User: Which surface of Synergistota peptide deformylase does this nanobody cover?

Target: MDSLYLRVYPDPVLRKETQPVTDFGDGFKDLVADLVRLMHQHDGVGLAAPQAGVPLRLAVVFYQGELHVLANPVLVSSEGEQDGEEGCLSFPGIFGNVKRPLKAVVRHFDMNGTERQTAVEGFLARAFLHEMDHLEGRLLIDRFSPLKRNMAKKKLLRAEREAERV

Starting nanobody: EVQLVESGGGLVQPGGSLRLSCAASGFTFSAYAMSWVRQAPGKGLEWVATIGNNGDYEDYVDSVKGRFTISRDNAKKSLYLQMNSLRAEDTAVYYCAKINQYFGGGKRGYRGQGTLVTVSS

In silico complex, binder last:
């Protein structure tokens, strides 16, 4: 808990290659708990381990009162399309429309190290796929046009400079 | 319009108890998970507890686990925080927060104006 904090673009850990989860013991469960608490601290609905400075294939999603633990997630299938607004805790104040599949089936391990296949659609599919992008080093701004990406980077730099002055 | 109104704060001695309430309006209360966050003097916001929309999920920051209990009454559109065994470090303004169903930094869930809890001898 004390060593984990939210990483904000352009922190290089957000692009770092992630390693698979191979040990589902107490250290893993502690990390999951830390990610969940960090997510709650920042009012997020999802958080990937790289966003906490840990380059591991692990993410959490909290939606409609249910916690999803995604260890080593793999997209099995997808169908349909949706276009909707996304933001990201690592890009404060930045939002943009992102196209995603409407439905997805994801194979992953849960909190207990049990393999699951989870079928998701709509917002939950968006949330799962957003966090899974983080595990591949793909960021929100990568989905933007070049102009919007540059504007987002400038906005983040301005906000950082303002925070340093205060 | 979403409105959250916290109440129940006050001055209490260490070891004492308080029960905070939050009245919600302007949204379908039972469709959203809710949380309590707090801000101690000179500190940033700290997440305290979260409860799922039906009450089946609860989680707490380590420093309050075993002492604080989050609860909700969906019929009354109300959120509660029972605080027992209060300590000086629990002194803060406490806020009720609606957890958003979209993800992203910068668009935070709505919070009320807060209720002050002071724990001092």
């Amino acid at each position: 808990m004390d060593s984990l904090y939210l990483r904000v673009y352009p922190d290089p850990v957000l692009r770092k290659e992630t390693q698979p989860v191979t040990d589902f013991g107490d250290g893993f469960k502690d990390l999951v708990a830390d990610l969940v608490r960090l997510m709650h601290q920042h009012d997020g609905v999802g958080l990937a381990a790289p966003q906490a400075g840990v380059p591991l294939r692990l993410a959490v999603v909290f939606y409609q009162g249910e916690l999803h633990v995604l260890a080593n997630p793999v997209l099995v299938s997808s169908e349909g399309e949706q276009d909707g607004e996304e933001g990201c805790l690592s890009f404060p104040g930045i939002f943009g429309n992102v196209k995603r599949p409407l439905k997805a089936v994801v194979r992953h391990f849960d909190m207990n190290g049990t393999e699951r296949q989870t079928a998701v659609e709509g917002f939950l599919a968006r949330a799962f796929l957003h966090e899974m992008d983080h595990l591949e080093g793909r960021l929100l701004i990568d989905r933007f046009s070049p102009l919007k990406r540059n504007m987002a980077k400038k906005k983040l730099l301005r906000a950082e400079r303002e925070a340093e002055r205060v | 319009e979403v409105q959250l109104v916290e109440s129940g704060g006050g001055l209490v001695q260490p070891g004492g108890s308080l029960r905070l309430s939050c009245a919600a309006s302007g949204f379908t209360f039972s469709a959203y998970a809710m949380s309590w966050v707090r801000q101690a003097p000179g500190k940033g916001l700290e997440w305290v507890a979260t409860i799922g929309n039906n009450g089946d999920y609860e989680d707490y920051v380590d420093s309050v686990k075993g002492r604080f209990t989050i609860s909700r009454d969906n019929a009354k559109k109300s959120l509660y925080l029972q605080m027992n065994s209060l300590r000086a470090e629990d002194t803060a303004v406490y806020y009720c927060a609606k957890i958003n169903q979209y993800f992203g930094g910068g668009k935070r869930g709505y919070r009320g104006q807060g209720t002050l809890v002071t724990v001092s001898s």

Advisor: Its framework and CDR2 loop cover a patch around the target's His40 and Phe62, while CDR3 reaches toward the target's Glu85 and the helix bearing Phe123. Numbering runs sequentially along each chain, without an antibody scheme. All structures and binding effects here are computed, not measured.

User: True or false: mutating the binder's arginine 108 to serine would favor binding.

Advisor: False; it is predicted to disfavor binding. This CDR3 arginine rests against the target's Asp43, which serine is probably too short to reach, though the mutant has no reliable pose to confirm it. The starting design stays.

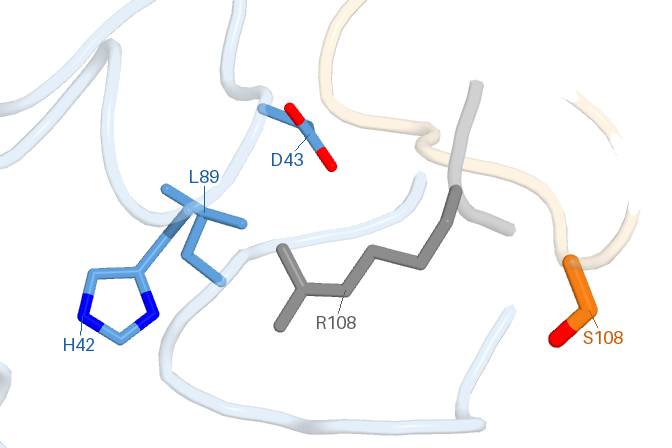
Arginine 108 (gray) to serine (orange), overlaid on the earlier pose, with target His42, Asp43 and Leu89 in blue. These views use one predicted model apiece and draw its polar contacts as dashes; the discussion ignores those that don't recur across predictions.

User: Does phenylalanine 103 to isoleucine undermine what the binder does well?

Advisor: No, predicted binding improves greatly. Both side chains touch the target's Glu86, Phe123, Ala127 and His130. Isoleucine trades target Val45 for Arg126 and adds a backbone-to-backbone hydrogen bond with Gly87, suggesting that a smaller hydrophobic group seats CDR3 better. It carries forward.

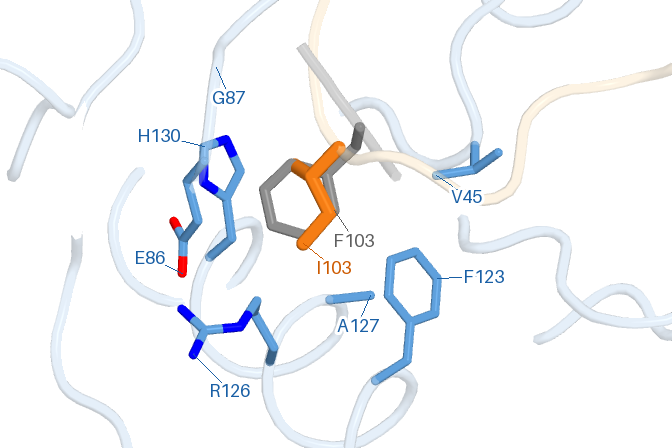
Phenylalanine 103 to isoleucine, among target Gly87, Phe123, Arg126 and His130.

User: Evaluate glycine 104 to serine against the best design so far: better, worse or equivalent?

Advisor: A far worse binder, as modelled. Glycine only grazes the target's Gly87, Cys88 and Leu89, and the mutant cannot be placed with confidence. The loop may need glycine's flexibility or small size.

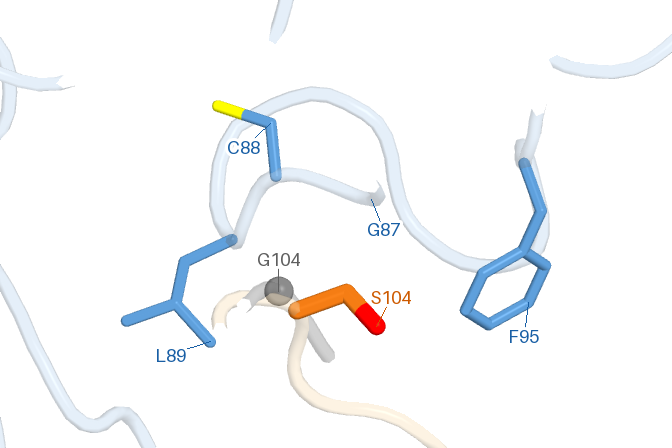
Glycine 104 to serine, beside target Gly87, Cys88 and Leu89.

User: Hypothetically, would tyrosine 57 to phenylalanine make binding worse or better?

Advisor: Much worse, by prediction. This CDR2 tyrosine lies against the target's His40, Phe62 and Leu67 and hydrogen-bonds to His40. Phenylalanine lacks the hydroxyl, so that bond probably matters, although the mutant's pose is uncertain.

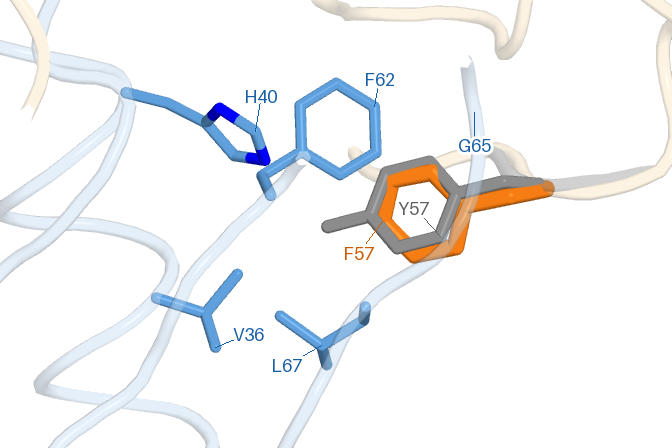
Tyrosine 57 to phenylalanine, overlaid on the earlier pose near target His40, Phe62 and Leu67.

User: Is the tyrosine 57 to arginine mutant worse than the best design so far?

Advisor: Yes, it is expected to bind far worse, and it has no dependable pose. Arginine can donate hydrogen bonds, but the site seems to need the ring and hydroxyl together.

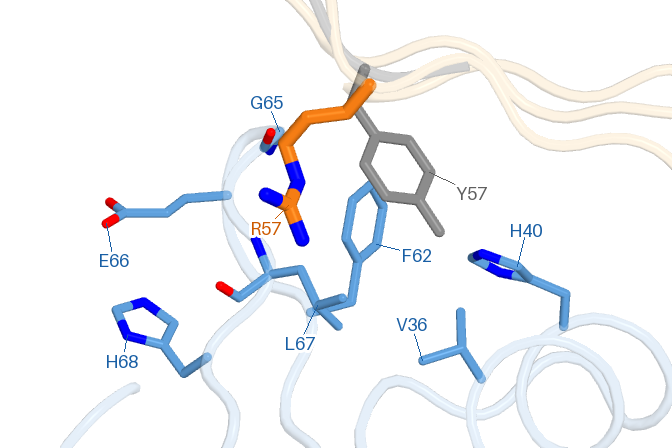
Tyrosine 57 to arginine, overlaid on the earlier pose near target His40, Phe62 and Glu66.

User: True or false: asparagine 53 to glutamine would favor binding.

Advisor: False; computed binding weakens. In CDR2, asparagine just brushes the target's Gln64 and Gly65, while the longer glutamine leans on Gln64 and hydrogen-bonds to the Gly65 backbone. Binder Tyr102 gains contacts too, but binder Asp62 loses its salt bridge to target Arg37. The gains may come at the cost of the wider fit.

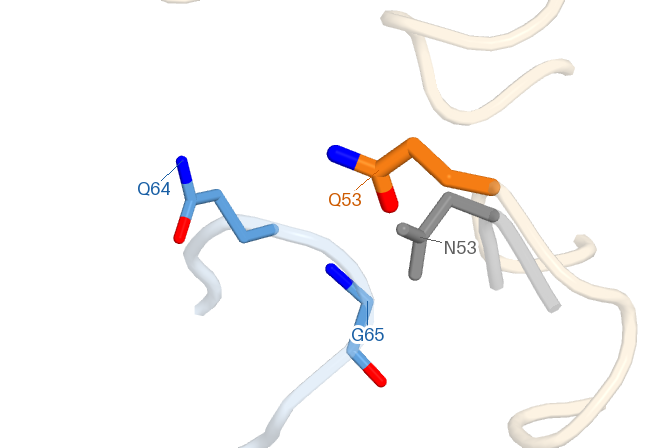
Asparagine 53 to glutamine, beside target Gln64 and Gly65.

User: Does threonine 50 to asparagine undermine the interface?

Advisor: Yes, severely, according to the prediction. This CDR2 threonine sits against the target's His40 and Phe62. A more polar amide may suit those rings poorly, but the mutant yields no trustworthy structure.

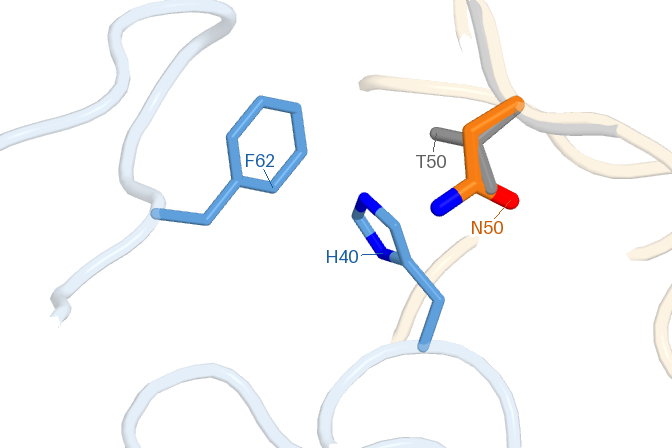
Threonine 50 to asparagine, overlaid on the earlier pose near target His40 and Phe62.

User: Evaluate arginine 108 to lysine: better, worse or equivalent?

Advisor: A worse binder, as computed. In the best design so far, Arg108 touches target Asp43 and forms a salt bridge with it. Lysine holds no steady contact, so positive charge alone appears insufficient, even with a new hydrogen bond from binder Tyr102 to target Glu85.

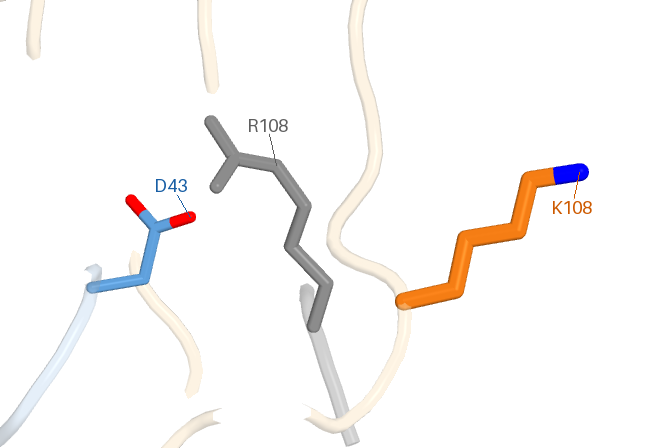
Arginine 108 to lysine, near target Asp43.

User: Would isoleucine 103 to aspartate make binding worse or better?

Advisor: Far worse, in the prediction. Isoleucine nestles against the target's Phe123, Ala127 and their neighbors, whereas the mutant finds no convincing pose. Burying a charge there is probably costly.

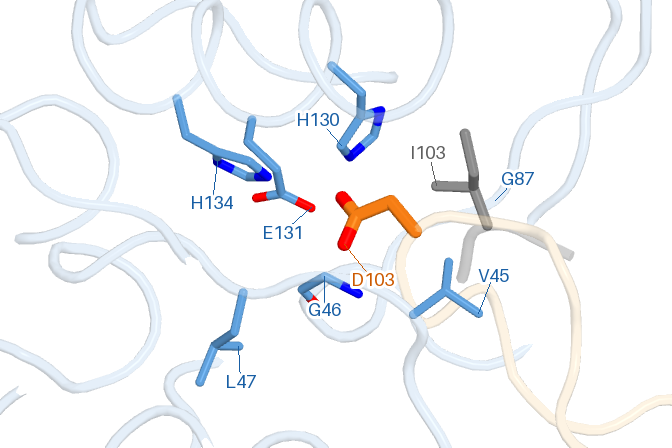
Isoleucine 103 to aspartate, near target Val45, His130 and Glu131.

User: Is the tyrosine 102 to arginine mutant worse at binding?

Advisor: No, it is predicted to be better. This CDR3 tyrosine lies against the target's Glu85 and Phe95. Arginine keeps the Phe95 contact and forms a salt bridge with Glu85, while binder Lys107 lets go of both. Position 102 seems the better place from which to pair with that acid. Arg102 joins Ile103 in the best design so far.

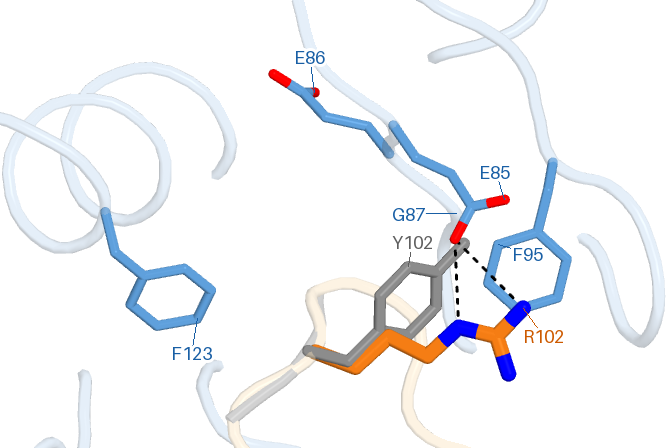
Tyrosine 102 to arginine, beside target Glu85 and Phe95.

User: True or false: glycine 104 to glutamate would favor binding.

Advisor: False; modelled binding falls sharply. Where glycine hardly touches the target, glutamate hydrogen-bonds to its Gln51, His130 and Leu89 backbone. However, it brings a negative charge close to target Glu131, and binder Arg102 loses contact with target Phe95. Repulsion may contribute, but since serine also fares badly, the simpler inference is that this position tolerates side chains poorly.

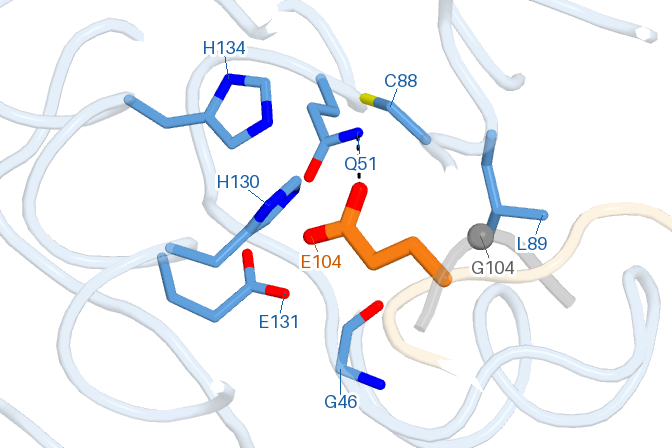
Glycine 104 to glutamate, among target Gln51, Leu89, His130 and Glu131.

User: Does asparagine 100 to serine undermine binding?

Advisor: No, it is predicted to keep pace. This CDR3 asparagine skims target Val45, and serine skims Val45 and Asp43, so neither side chain seems to contribute much. The binder keeps Asn100.

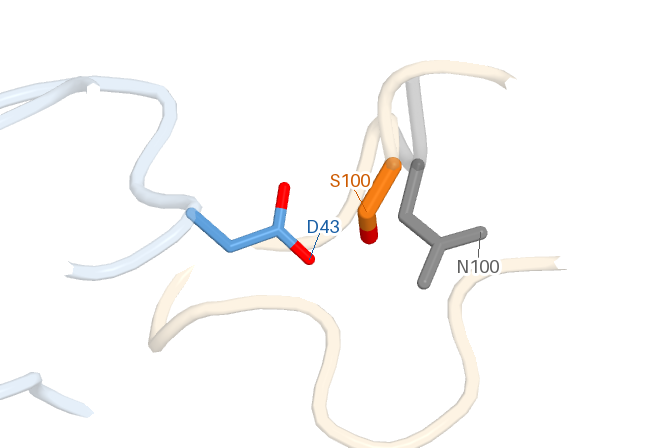
Asparagine 100 to serine, near target Asp43.

User: Evaluate threonine 50 to tryptophan: better, worse or equivalent?

Advisor: A much worse binder, by computation, with no settled pose. Tryptophan probably crowds the target's His40 and Phe62, where threonine fits. Together with the asparagine mutant, this suggests a need for something small and partly nonpolar.

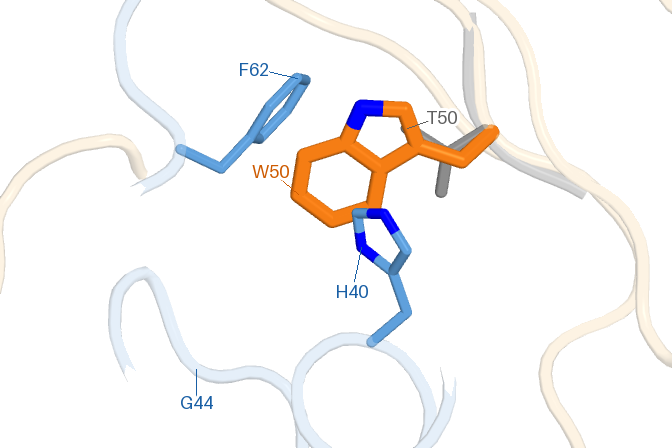
Threonine 50 to tryptophan, overlaid on the earlier pose near target His40, Gly44 and Phe62.

User: Hypothetically, would isoleucine 99 to arginine make binding worse or better?

Advisor: Better, as modelled. This CDR3 isoleucine has no consistent target contact. Arginine reaches the target's His40 and Phe62, hydrogen-bonds to His40 and the Gly44 backbone, and forms a salt bridge with Asp43, so both its length and charge appear useful. Binder Leu45 and Trp47 also gain backbone hydrogen bonds to target Gln41. Arg99 carries forward.

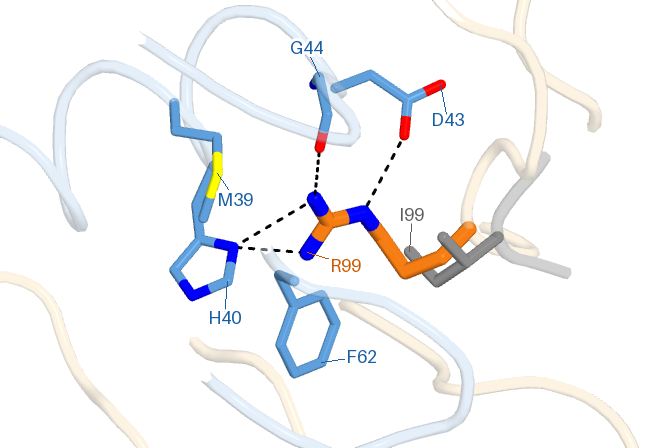
Isoleucine 99 to arginine, among target His40, Asp43, Gly44 and Phe62.

User: Is the arginine 108 to phenylalanine mutant worse than the best design so far?

Advisor: No, their predicted binding is comparable. Arg108 now has no stable target contact, perhaps because binder Arg99 has taken over target Asp43. Phenylalanine touches target Gln41 and Asp43, and its backbone hydrogen-bonds to the latter, but Arg99 loses contact with target Phe62. The changes may offset each other, and Arg108 stays.

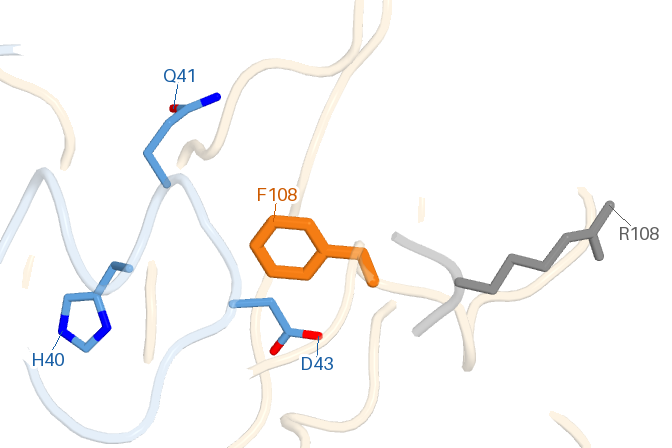
Arginine 108 to phenylalanine, with the old binder overlaid on the new pose near target His40, Gln41 and Asp43.

User: True or false: glutamate 58 to threonine would favor binding.

Advisor: False; binding is expected to stay about the same. Neither residue at this CDR2 position steadily engages the target, and Glu58 remains.

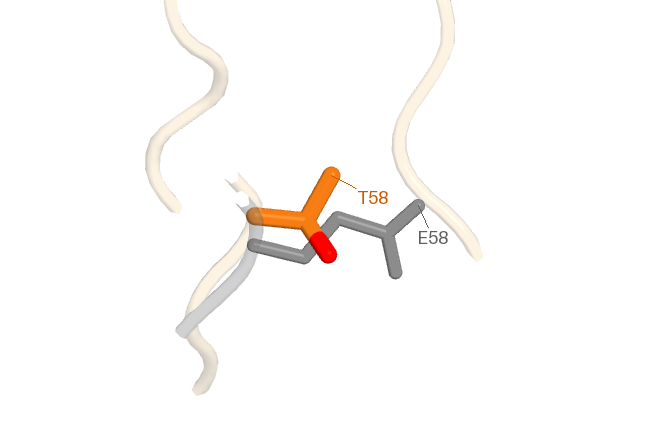
Glutamate 58 to threonine, with no target residue close enough to show.

User: Which design is best overall?

Advisor: The one with Arg99, Arg102 and Ile103, predicted to bind far better than the start: EVQLVESGGGLVQPGGSLRLSCAASGFTFSAYAMSWVRQAPGKGLEWVATIGNNGDYEDYVDSVKGRFTISRDNAKKSLYLQMNSLRAEDTAVYYCAKRNQRIGGGKRGYRGQGTLVTVSS

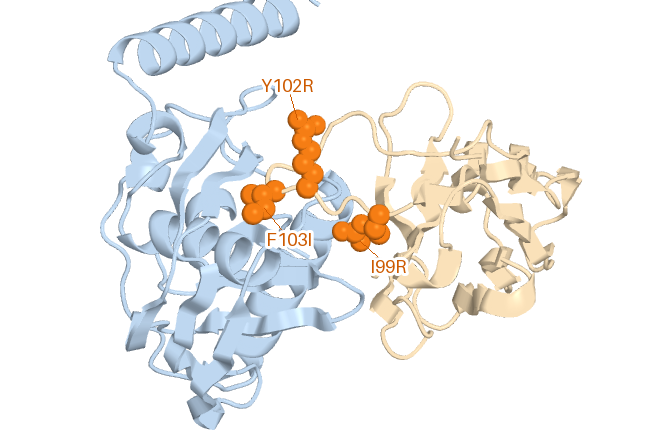
The final complex, with the target pale blue, the binder pale orange and the side chains changed from the start as orange spheres.

User: What does this target want from a binder?

Advisor: The predictions favor a compact hydrophobic residue at binder position 103, against the target's Phe123 helix, and arginines at binder positions 99 and 102, paired with target Asp43 and Glu85 respectively. Around target His40 and Phe62, they favor the binder's small Thr50 and both the ring and hydroxyl of its Tyr57.

In the binder, they disfavor replacing Gly104, putting an acid at 103, adding bulk or an amide at 50, and lengthening Asn53. Positions 58 and 100 tolerate the small polar residues tried, and 108 accepts phenylalanine with Arg99 present, although serine and lysine there weaken predicted binding in the designs without it.